The target was a DUF4398 domain-containing protein from Bacteria.

Target sequence: MLKNSNTFLLFAAVLVFLAGCNSKPIHELILADTAIKAAQKAKADSLATDLYRKAENNFLRAKQDYREGYYDSCRNFADTARQTAEQAEYQALLKQSKMKGSESSDDYGSY

Starting minibinder: SSMTRAEIVEVLEEMAAGVKEREGPAGSARLQELVEEMKANPDDDERFSELLMEILDLRQAEAQ

Here is the predicted structure of the unmutated complex.
Amino acid sequence: MLKNSNTFLLFAAVLVFLAGCNSKPIHELILADTAIKAAQKAKADSLATDLYRKAENNFLRAKQDYREGYYDSCRNFADTARQTAEQAEYQALLKQSKMKGSESSDDYGSY
Amino acid sequence: SSMTRAEIVEVLEEMAAGVKEREGPAGSARLQELVEEMKANPDDDERFSELLMEILDLRQAEAQ
Repeated sequence: MLKNSNTFLLFAAVLVFLAGCNSKPIHELILADTAIKAAQKAKADSLATDLYRKAENNFLRAKQDYREGYYDSCRNFADTARQTAEQAEYQALLKQSKMKGSESSDDYGSY
Repeated sequence: SSMTRAEIVEVLEEMAAGVKEREGPAGSARLQELVEEMKANPDDDERFSELLMEILDLRQAEAQ
């Protein structure tokens, strides 16, 4: 009574559809890569080293999971890498702003 | 529901142009080659994924 071939096929069709729609987190990987490069441009690899290294480690894991077909895990690691890289960039830019303010205590802007 | 392949390639081309500007033609040559091969194989999803991974690995290696 509760076992129905049509019900099983419907659930199977839904699962296949969901897996096919968003199975490869390519956009998330690109966003993570872009965020890490922006953090590097801000010199986060030296100015916010712990956050930058964490972002890189998460991105490495995301790429490994992608290669193995673990796309949900890949998406999670890529999103973490992006968020962590954005934090690293912010901290690096903030630190640069403080360093620049110290060096430029006078009106230097005509250069 | 996600980026089209053409949109992904456009983003990757912009990345390659940025690398060329910062590191010169020699520093971006491999990246540009991979993007061009990706454009040459529009119907091969497996090859597209392989090329994407090579691009991301190359960019990470260039960082450190």

All structures here were computer models, and every effect on binding was predicted from them rather than measured.

## Step 1: R59F

After R59F, the predicted affinity was far lower than for the starting design, the initial reference. On binder helix 3, R59 had formed a salt bridge with target D33 and a backbone hydrogen bond with target K37, while packing against both. The mutant could not be placed reliably, but an uncharged ring was probably a poor partner for these charged residues.

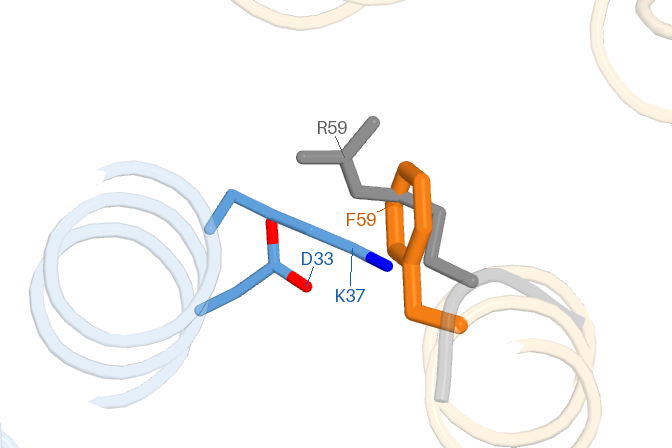
R59F overlaid on the reference pose, with the old side chain gray, the new one orange, and target D33 and K37 blue. Throughout, dashed lines are the polar contacts of just the one model drawn; a bond that most other predictions lack is treated as absent in the text.

## Step 2: M53D and L56W

For predicted binding, M53D with L56W was very harmful. Both sites lay on helix 3, where M53 had rested against target Y66 and R67, and L56 against target L29, D33 and F59. No convincing complex emerged. Aspartate may have given up nonpolar packing, or tryptophan may have been too bulky, but their effects could not be separated.

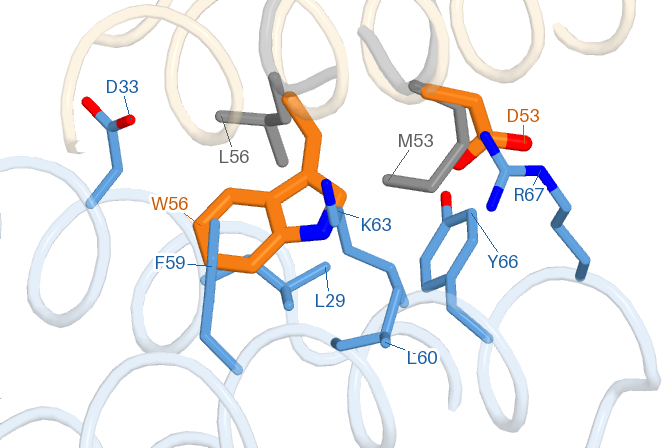
M53D and L56W laid onto the reference pose, with target L29, D33, F59, L60, K63, Y66 and R67.

## Step 3: D57F

With D57F, the binder was predicted to hold the target far less firmly. From helix 3, D57 had made salt bridges to target K63 and R67. Phenylalanine offered these basic side chains no countercharge, which may explain why the model found no clear binding mode.

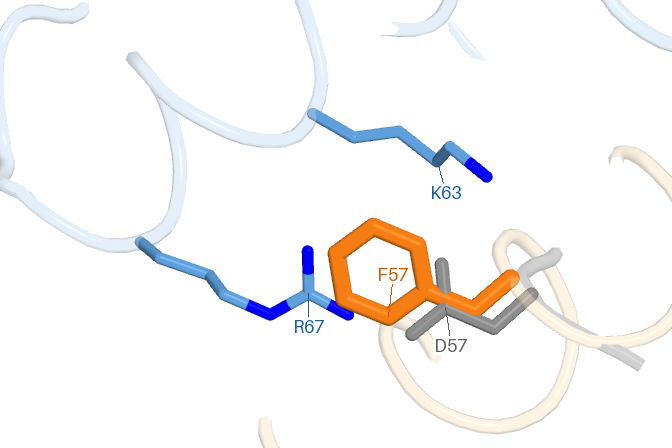
D57F superposed on the reference pose beside target K63 and R67.

## Step 4: S49Q

After S49Q, the computed affinity was lower. This helix 3 serine had hydrogen-bonded to target K24 and Y66 and sat against the tyrosine. Glutamine can also form hydrogen bonds, so its extra length was a plausible problem, although its contacts remained uncertain.

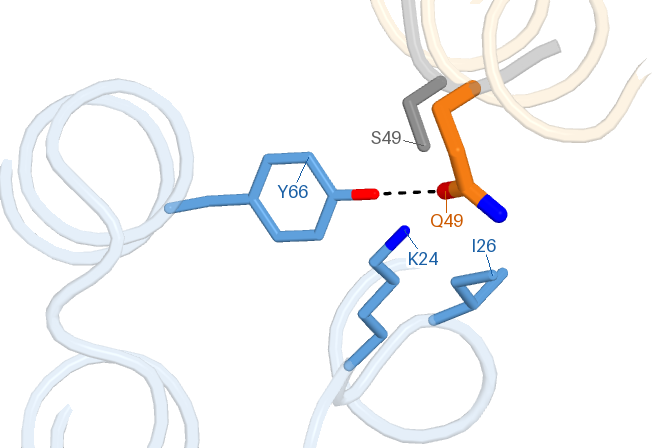
S49Q with target K24, I26 and Y66.

## Step 5: D57H and R59Y

Combining D57H and R59Y was harmful to modelled binding. Helix 3 gave up the residues that had formed salt bridges, D57 with target K63 and R67, and R59 with target D33. The mutant's placement was unclear, but largely neutral histidine and tyrosine presumably could not replace those charge pairs.

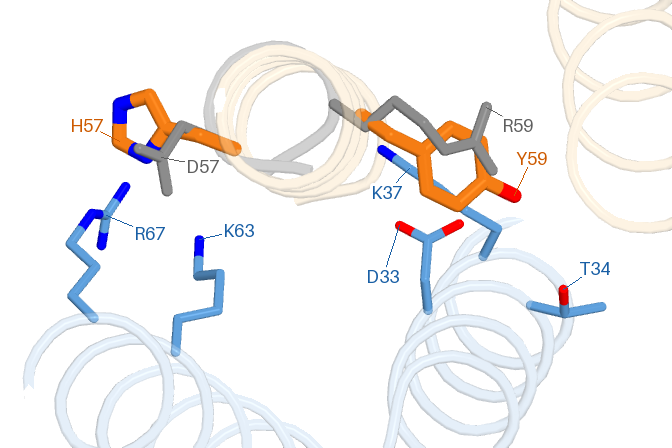
D57H and R59Y overlaid on the reference pose, with target D33, T34, K37, K63 and R67.

## Step 6: D45Q and D57Y

With D45Q and D57Y, the predicted hold on the target was much weaker. D45, early in helix 3, had only grazed target K24, whereas D57 had paired with target K63 and R67. Removing two acids near basic target residues probably spoiled the charge match, though there was no dependable pose to confirm it.

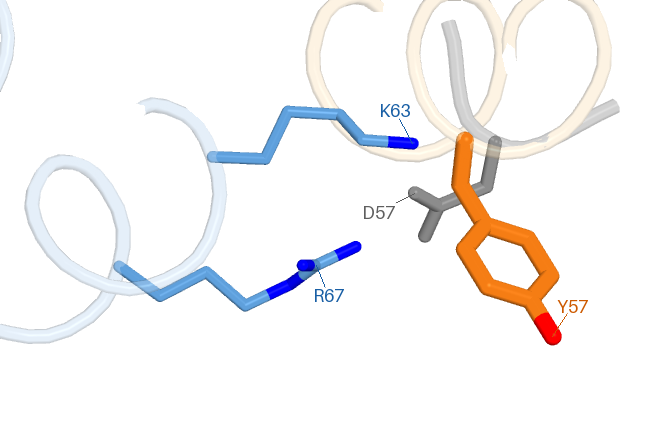
D57Y laid onto the reference pose near target K63 and R67.

## Step 7: R59Y

After R59Y alone, the predicted affinity was far lower. As with phenylalanine, a neutral ring seemed ill suited to target D33 and K37, and the complex was poorly defined. The loss was larger than when D57H accompanied this mutation, a difference the contacts did not explain.

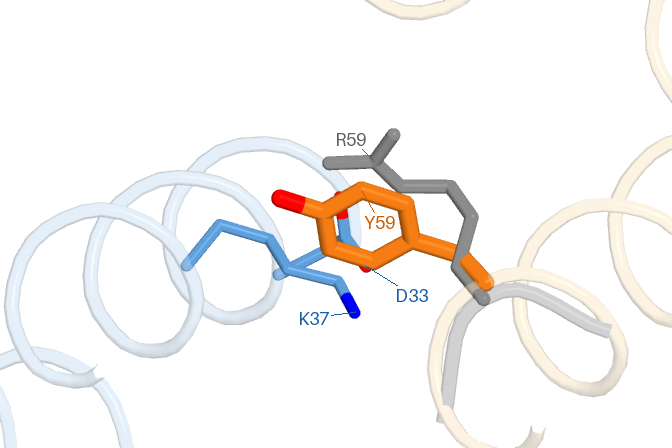
R59Y superposed on the reference pose, with target D33 and K37.

## Step 8: D57E and R59D

For computed binding, D57E with R59D was detrimental. Glutamate kept the charge facing target K63 and R67 but lengthened the side chain, while aspartate reversed the charge and shortened the reach toward target D33 and K37. Either could have upset salt-bridge geometry, but no trustworthy pose was available to show how.

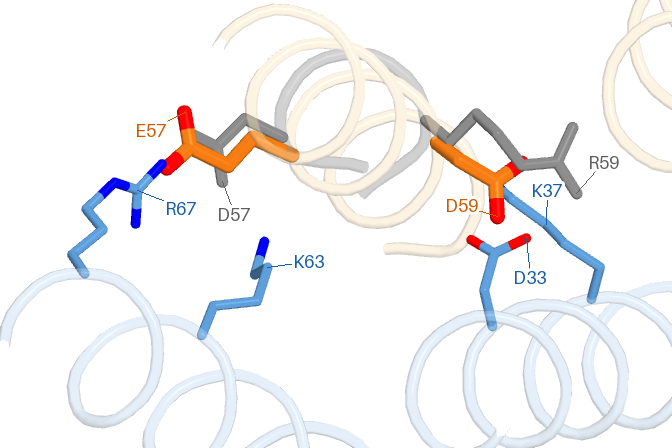
D57E and R59D overlaid on the reference pose, with target D33, K37, K63 and R67.

## Step 9: D57Y

With D57Y alone, the binder was expected to hold the target less firmly. Its docking was uncertain, and the likely cost was again the salt bridges to target K63 and R67. The drop was milder than in step 6, suggesting that D45Q had added to the damage there.

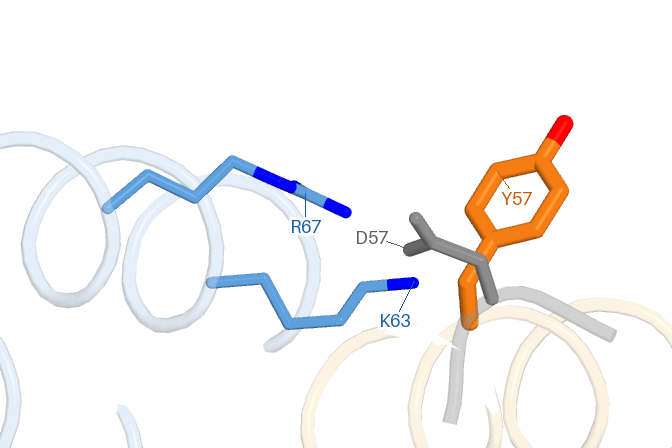
D57Y set onto the reference pose beside target K63 and R67.

## Step 10: I8F and Q64L

After I8F and Q64L, the modelled affinity fell. I8 on helix 1 had packed against target I26 and I30, while the binder's C-terminal Q64 had only brushed target Q40. A rigid ring may have fitted those isoleucines poorly, but the complex was ill defined and neither mutation was tested alone.

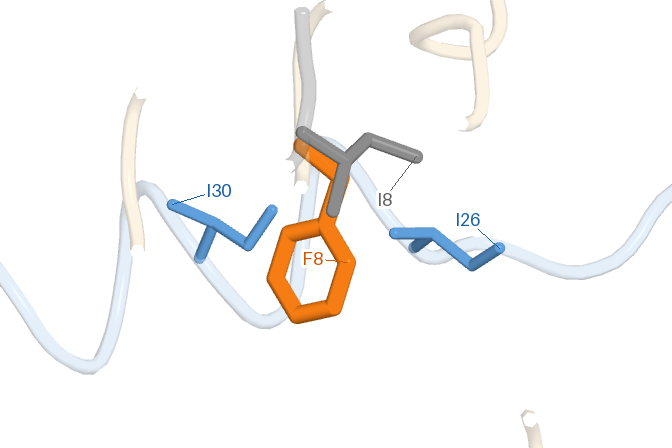
I8F with target I26 and I30.

## Step 11: R59I

R59I was very harmful to predicted binding. Isoleucine could form no salt bridge with target D33 or K37, and the binder found no convincing position. Aliphatic and aromatic replacements had now both fared badly, suggesting that this site preferred a charged side chain. The starting design remained the reference.

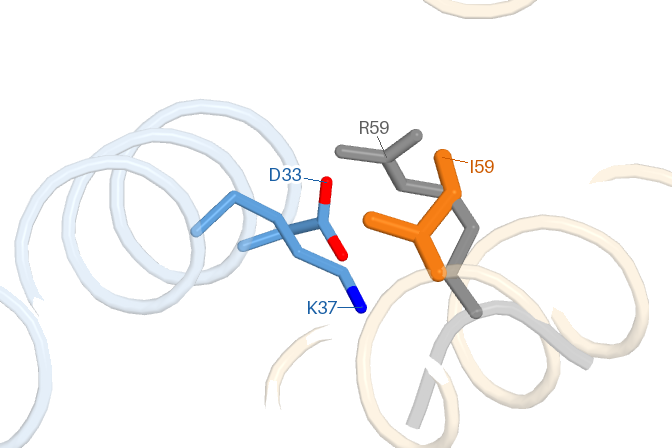
R59I laid onto the reference pose, with target D33 and K37.

## Step 12: M53F

With M53F, the binder was predicted to hold the target more firmly, and this became the reference. F53 kept methionine's contacts with target Y66 and R67 and also reached L29 and K63. The ring probably made fuller use of the surface formed by leucine, tyrosine and the aliphatic stems of the basic residues.

The binder also shifted, bringing its L52 against target L29 and its L56 against target K63. In exchange, binder I8 and L52 no longer packed against target I26, S49 lost its hydrogen bond to target K24, and the positive charge of R59 came close to that of target K37.

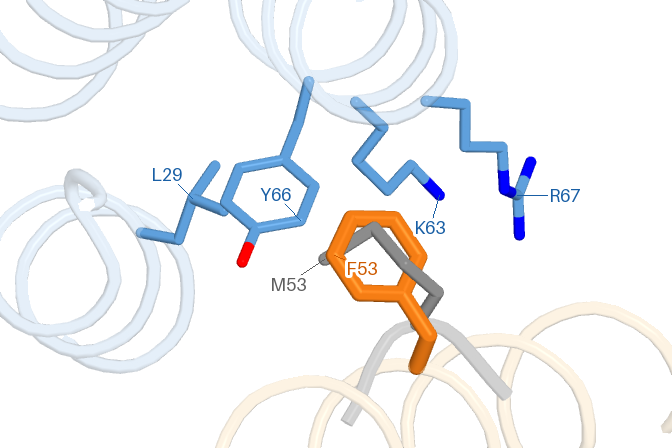
M53F with target L29, K63, Y66 and R67.

## Step 13: K20V

After K20V, the predicted affinity was about the same. Neither lysine nor valine at this helix 1 position made a persistent contact with the target, consistent with the lack of effect. The mutation was not carried forward.

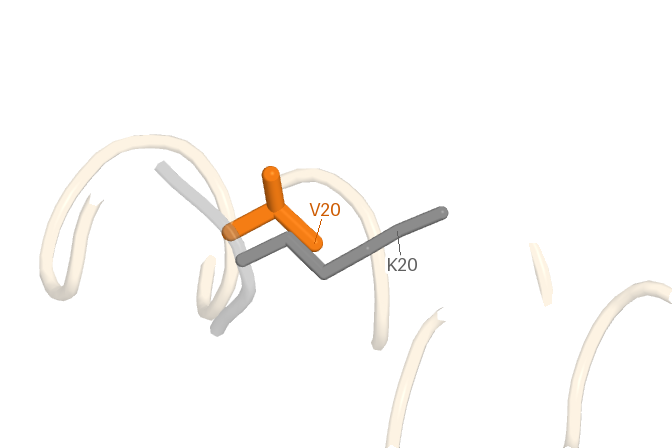
K20V, with no target residue near enough to be drawn.

## Step 14: I8L and F48R

For modelled binding, I8L with F48R was severely damaging. Binder I8 had been only lightly touching target I26 and I30, while F48 on helix 3 lay against I26. Putting a charge against that hydrophobic patch was a plausible cause, but no reliable pose emerged, and the leucine may have contributed.

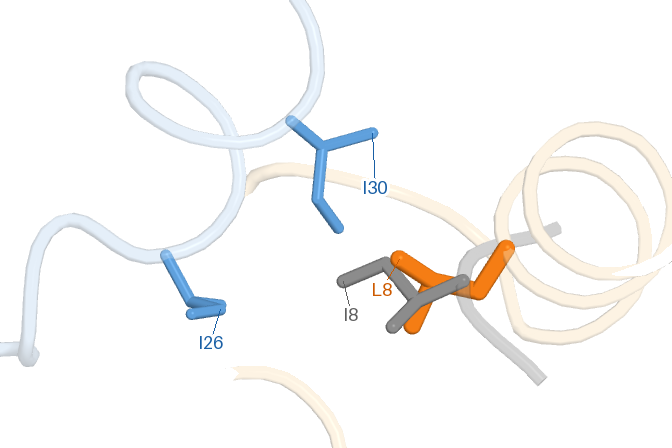
I8L with target I26 and I30.

## Step 15: M15N and F53E

With M15N and F53E, the computed hold on the target was far weaker. M15 on helix 1 had only skimmed target D33, whereas F53 had nestled among target L29, K63, Y66 and R67. The mutant could not be placed with confidence. As in step 2, an acid at binder position 53 may have lost more in packing than it gained from basic neighbours, though both tests included another mutation.

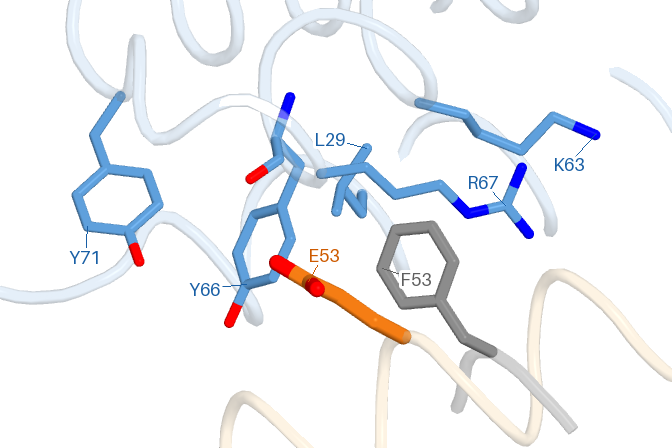
F53E overlaid on the reference pose, with target L29, K63, Y66, R67 and Y71.

## Step 16: M3A and F53L

After M3A and F53L, the expected affinity dropped sharply. M3, in the binder's N-terminal loop, had lain against target H27 and made a backbone hydrogen bond to it. Alanine removed most of that side chain, and leucine may not have spanned target L29, K63, Y66 and R67 as the ring had. The new contacts were unresolved.

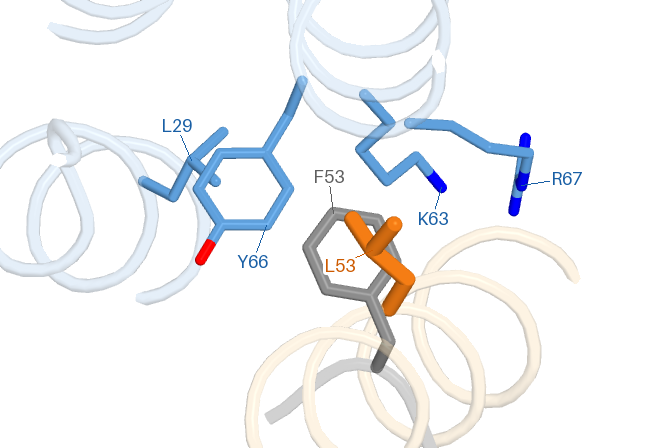
F53L with target L29, K63, Y66 and R67.

## Step 17: F48Y and F53L

Pairing F48Y with F53L was very harmful to predicted binding. Tyrosine added a hydroxyl to the ring that had met target I26, and leucine again replaced the ring beside target Y66. The binding mode was uncertain. Two large losses sharing F53L cast suspicion on it, but it was never tested alone.

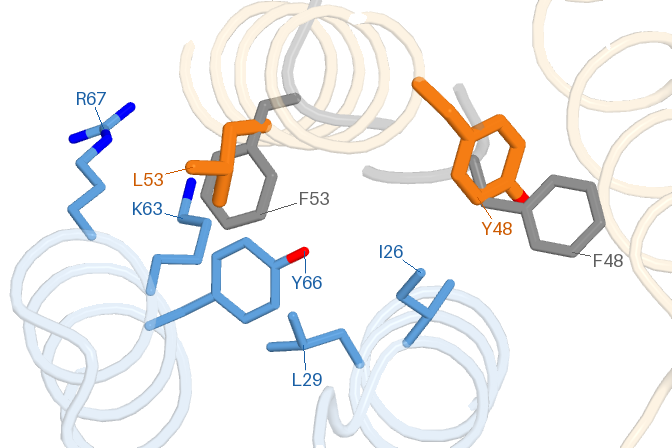
F48Y and F53L with target I26, L29, K63, Y66 and R67.

## Step 18: I8M and R59E

With I8M and R59E, the binder was predicted to hold the target far more firmly, and both mutations entered the reference. Where I8 had only grazed target I26 and I30, the longer, flexible M8 packed against both and against H27.

Binder R59 had paired with target D33 while sitting near the like charge of K37. E59 reversed this, forming a salt bridge with K37 while lying close to D33, so some repulsion probably remained. The gain could not be assigned to either mutation alone.

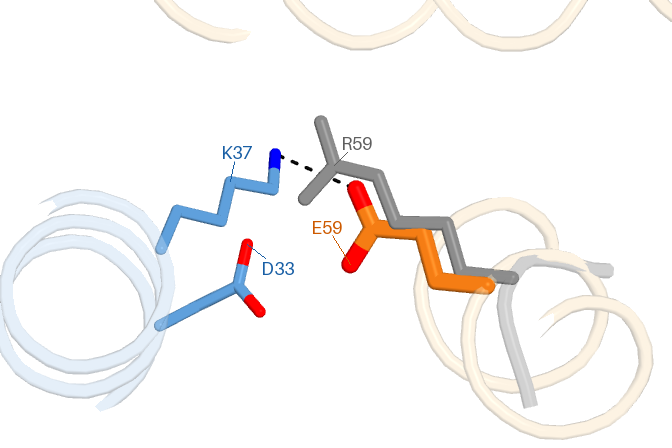
R59E with target D33 and K37.

## Step 19: V35A

After V35A, the predicted affinity was far lower, and the reference was kept. V35 on binder helix 2 had made no lasting target contact, and the mutant had no well-defined pose, so contacts did not explain the loss. Alanine may have loosened the binder's own helical packing.

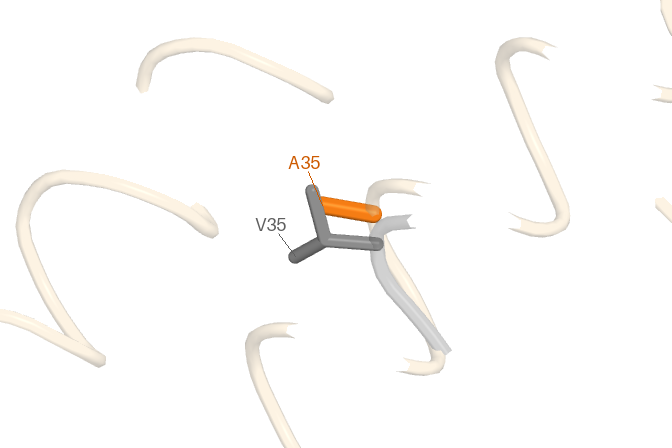
V35A laid onto the reference pose, with no target residue close enough to be drawn.

## The final design and what the target favored

The best design came from step 18 and carried I8M, M53F and R59E. It had a confidently modelled interface and was predicted to bind far better than the start.

Final sequence: SSMTRAEMVEVLEEMAAGVKEREGPAGSARLQELVEEMKANPDDDERFSELLFEILDLEQAEAQ

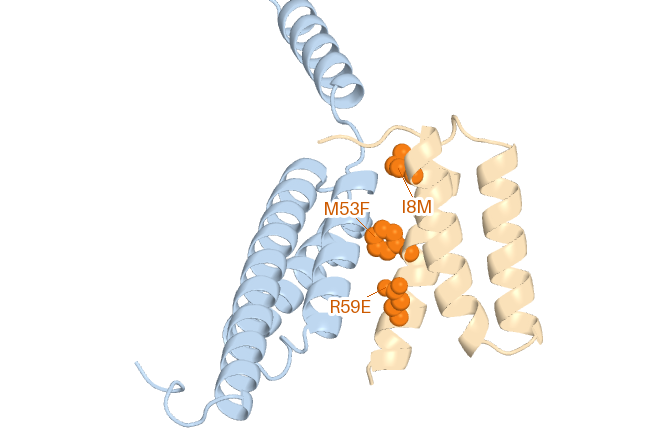
The final complex, with the target pale blue, the binder pale orange, and side chains that differ from the start as orange spheres.

The predictions favored a hydrophobic face on binder helix 3: phenylalanine at 53 against target L29, K63, Y66 and R67, flanked by F48, L52 and L56. Binder M3, M8, V11 and L12 extended the nonpolar cover over target I26, H27, I30 and L31. Around this face, the models favored a small serine at binder position 49, aspartate at 57 for target R67, and a charged side chain at 59, where glutamate reaching target K37 did best in company with M8.

They argued against aromatics at 57, aromatic or nonpolar residues at 59, glutamine at 49, and trimming V35, even though it lay outside the interface. Charges at 48 or 53, leucine at 53 and tryptophan at 56 also looked unfavorable, though only paired mutations tested them.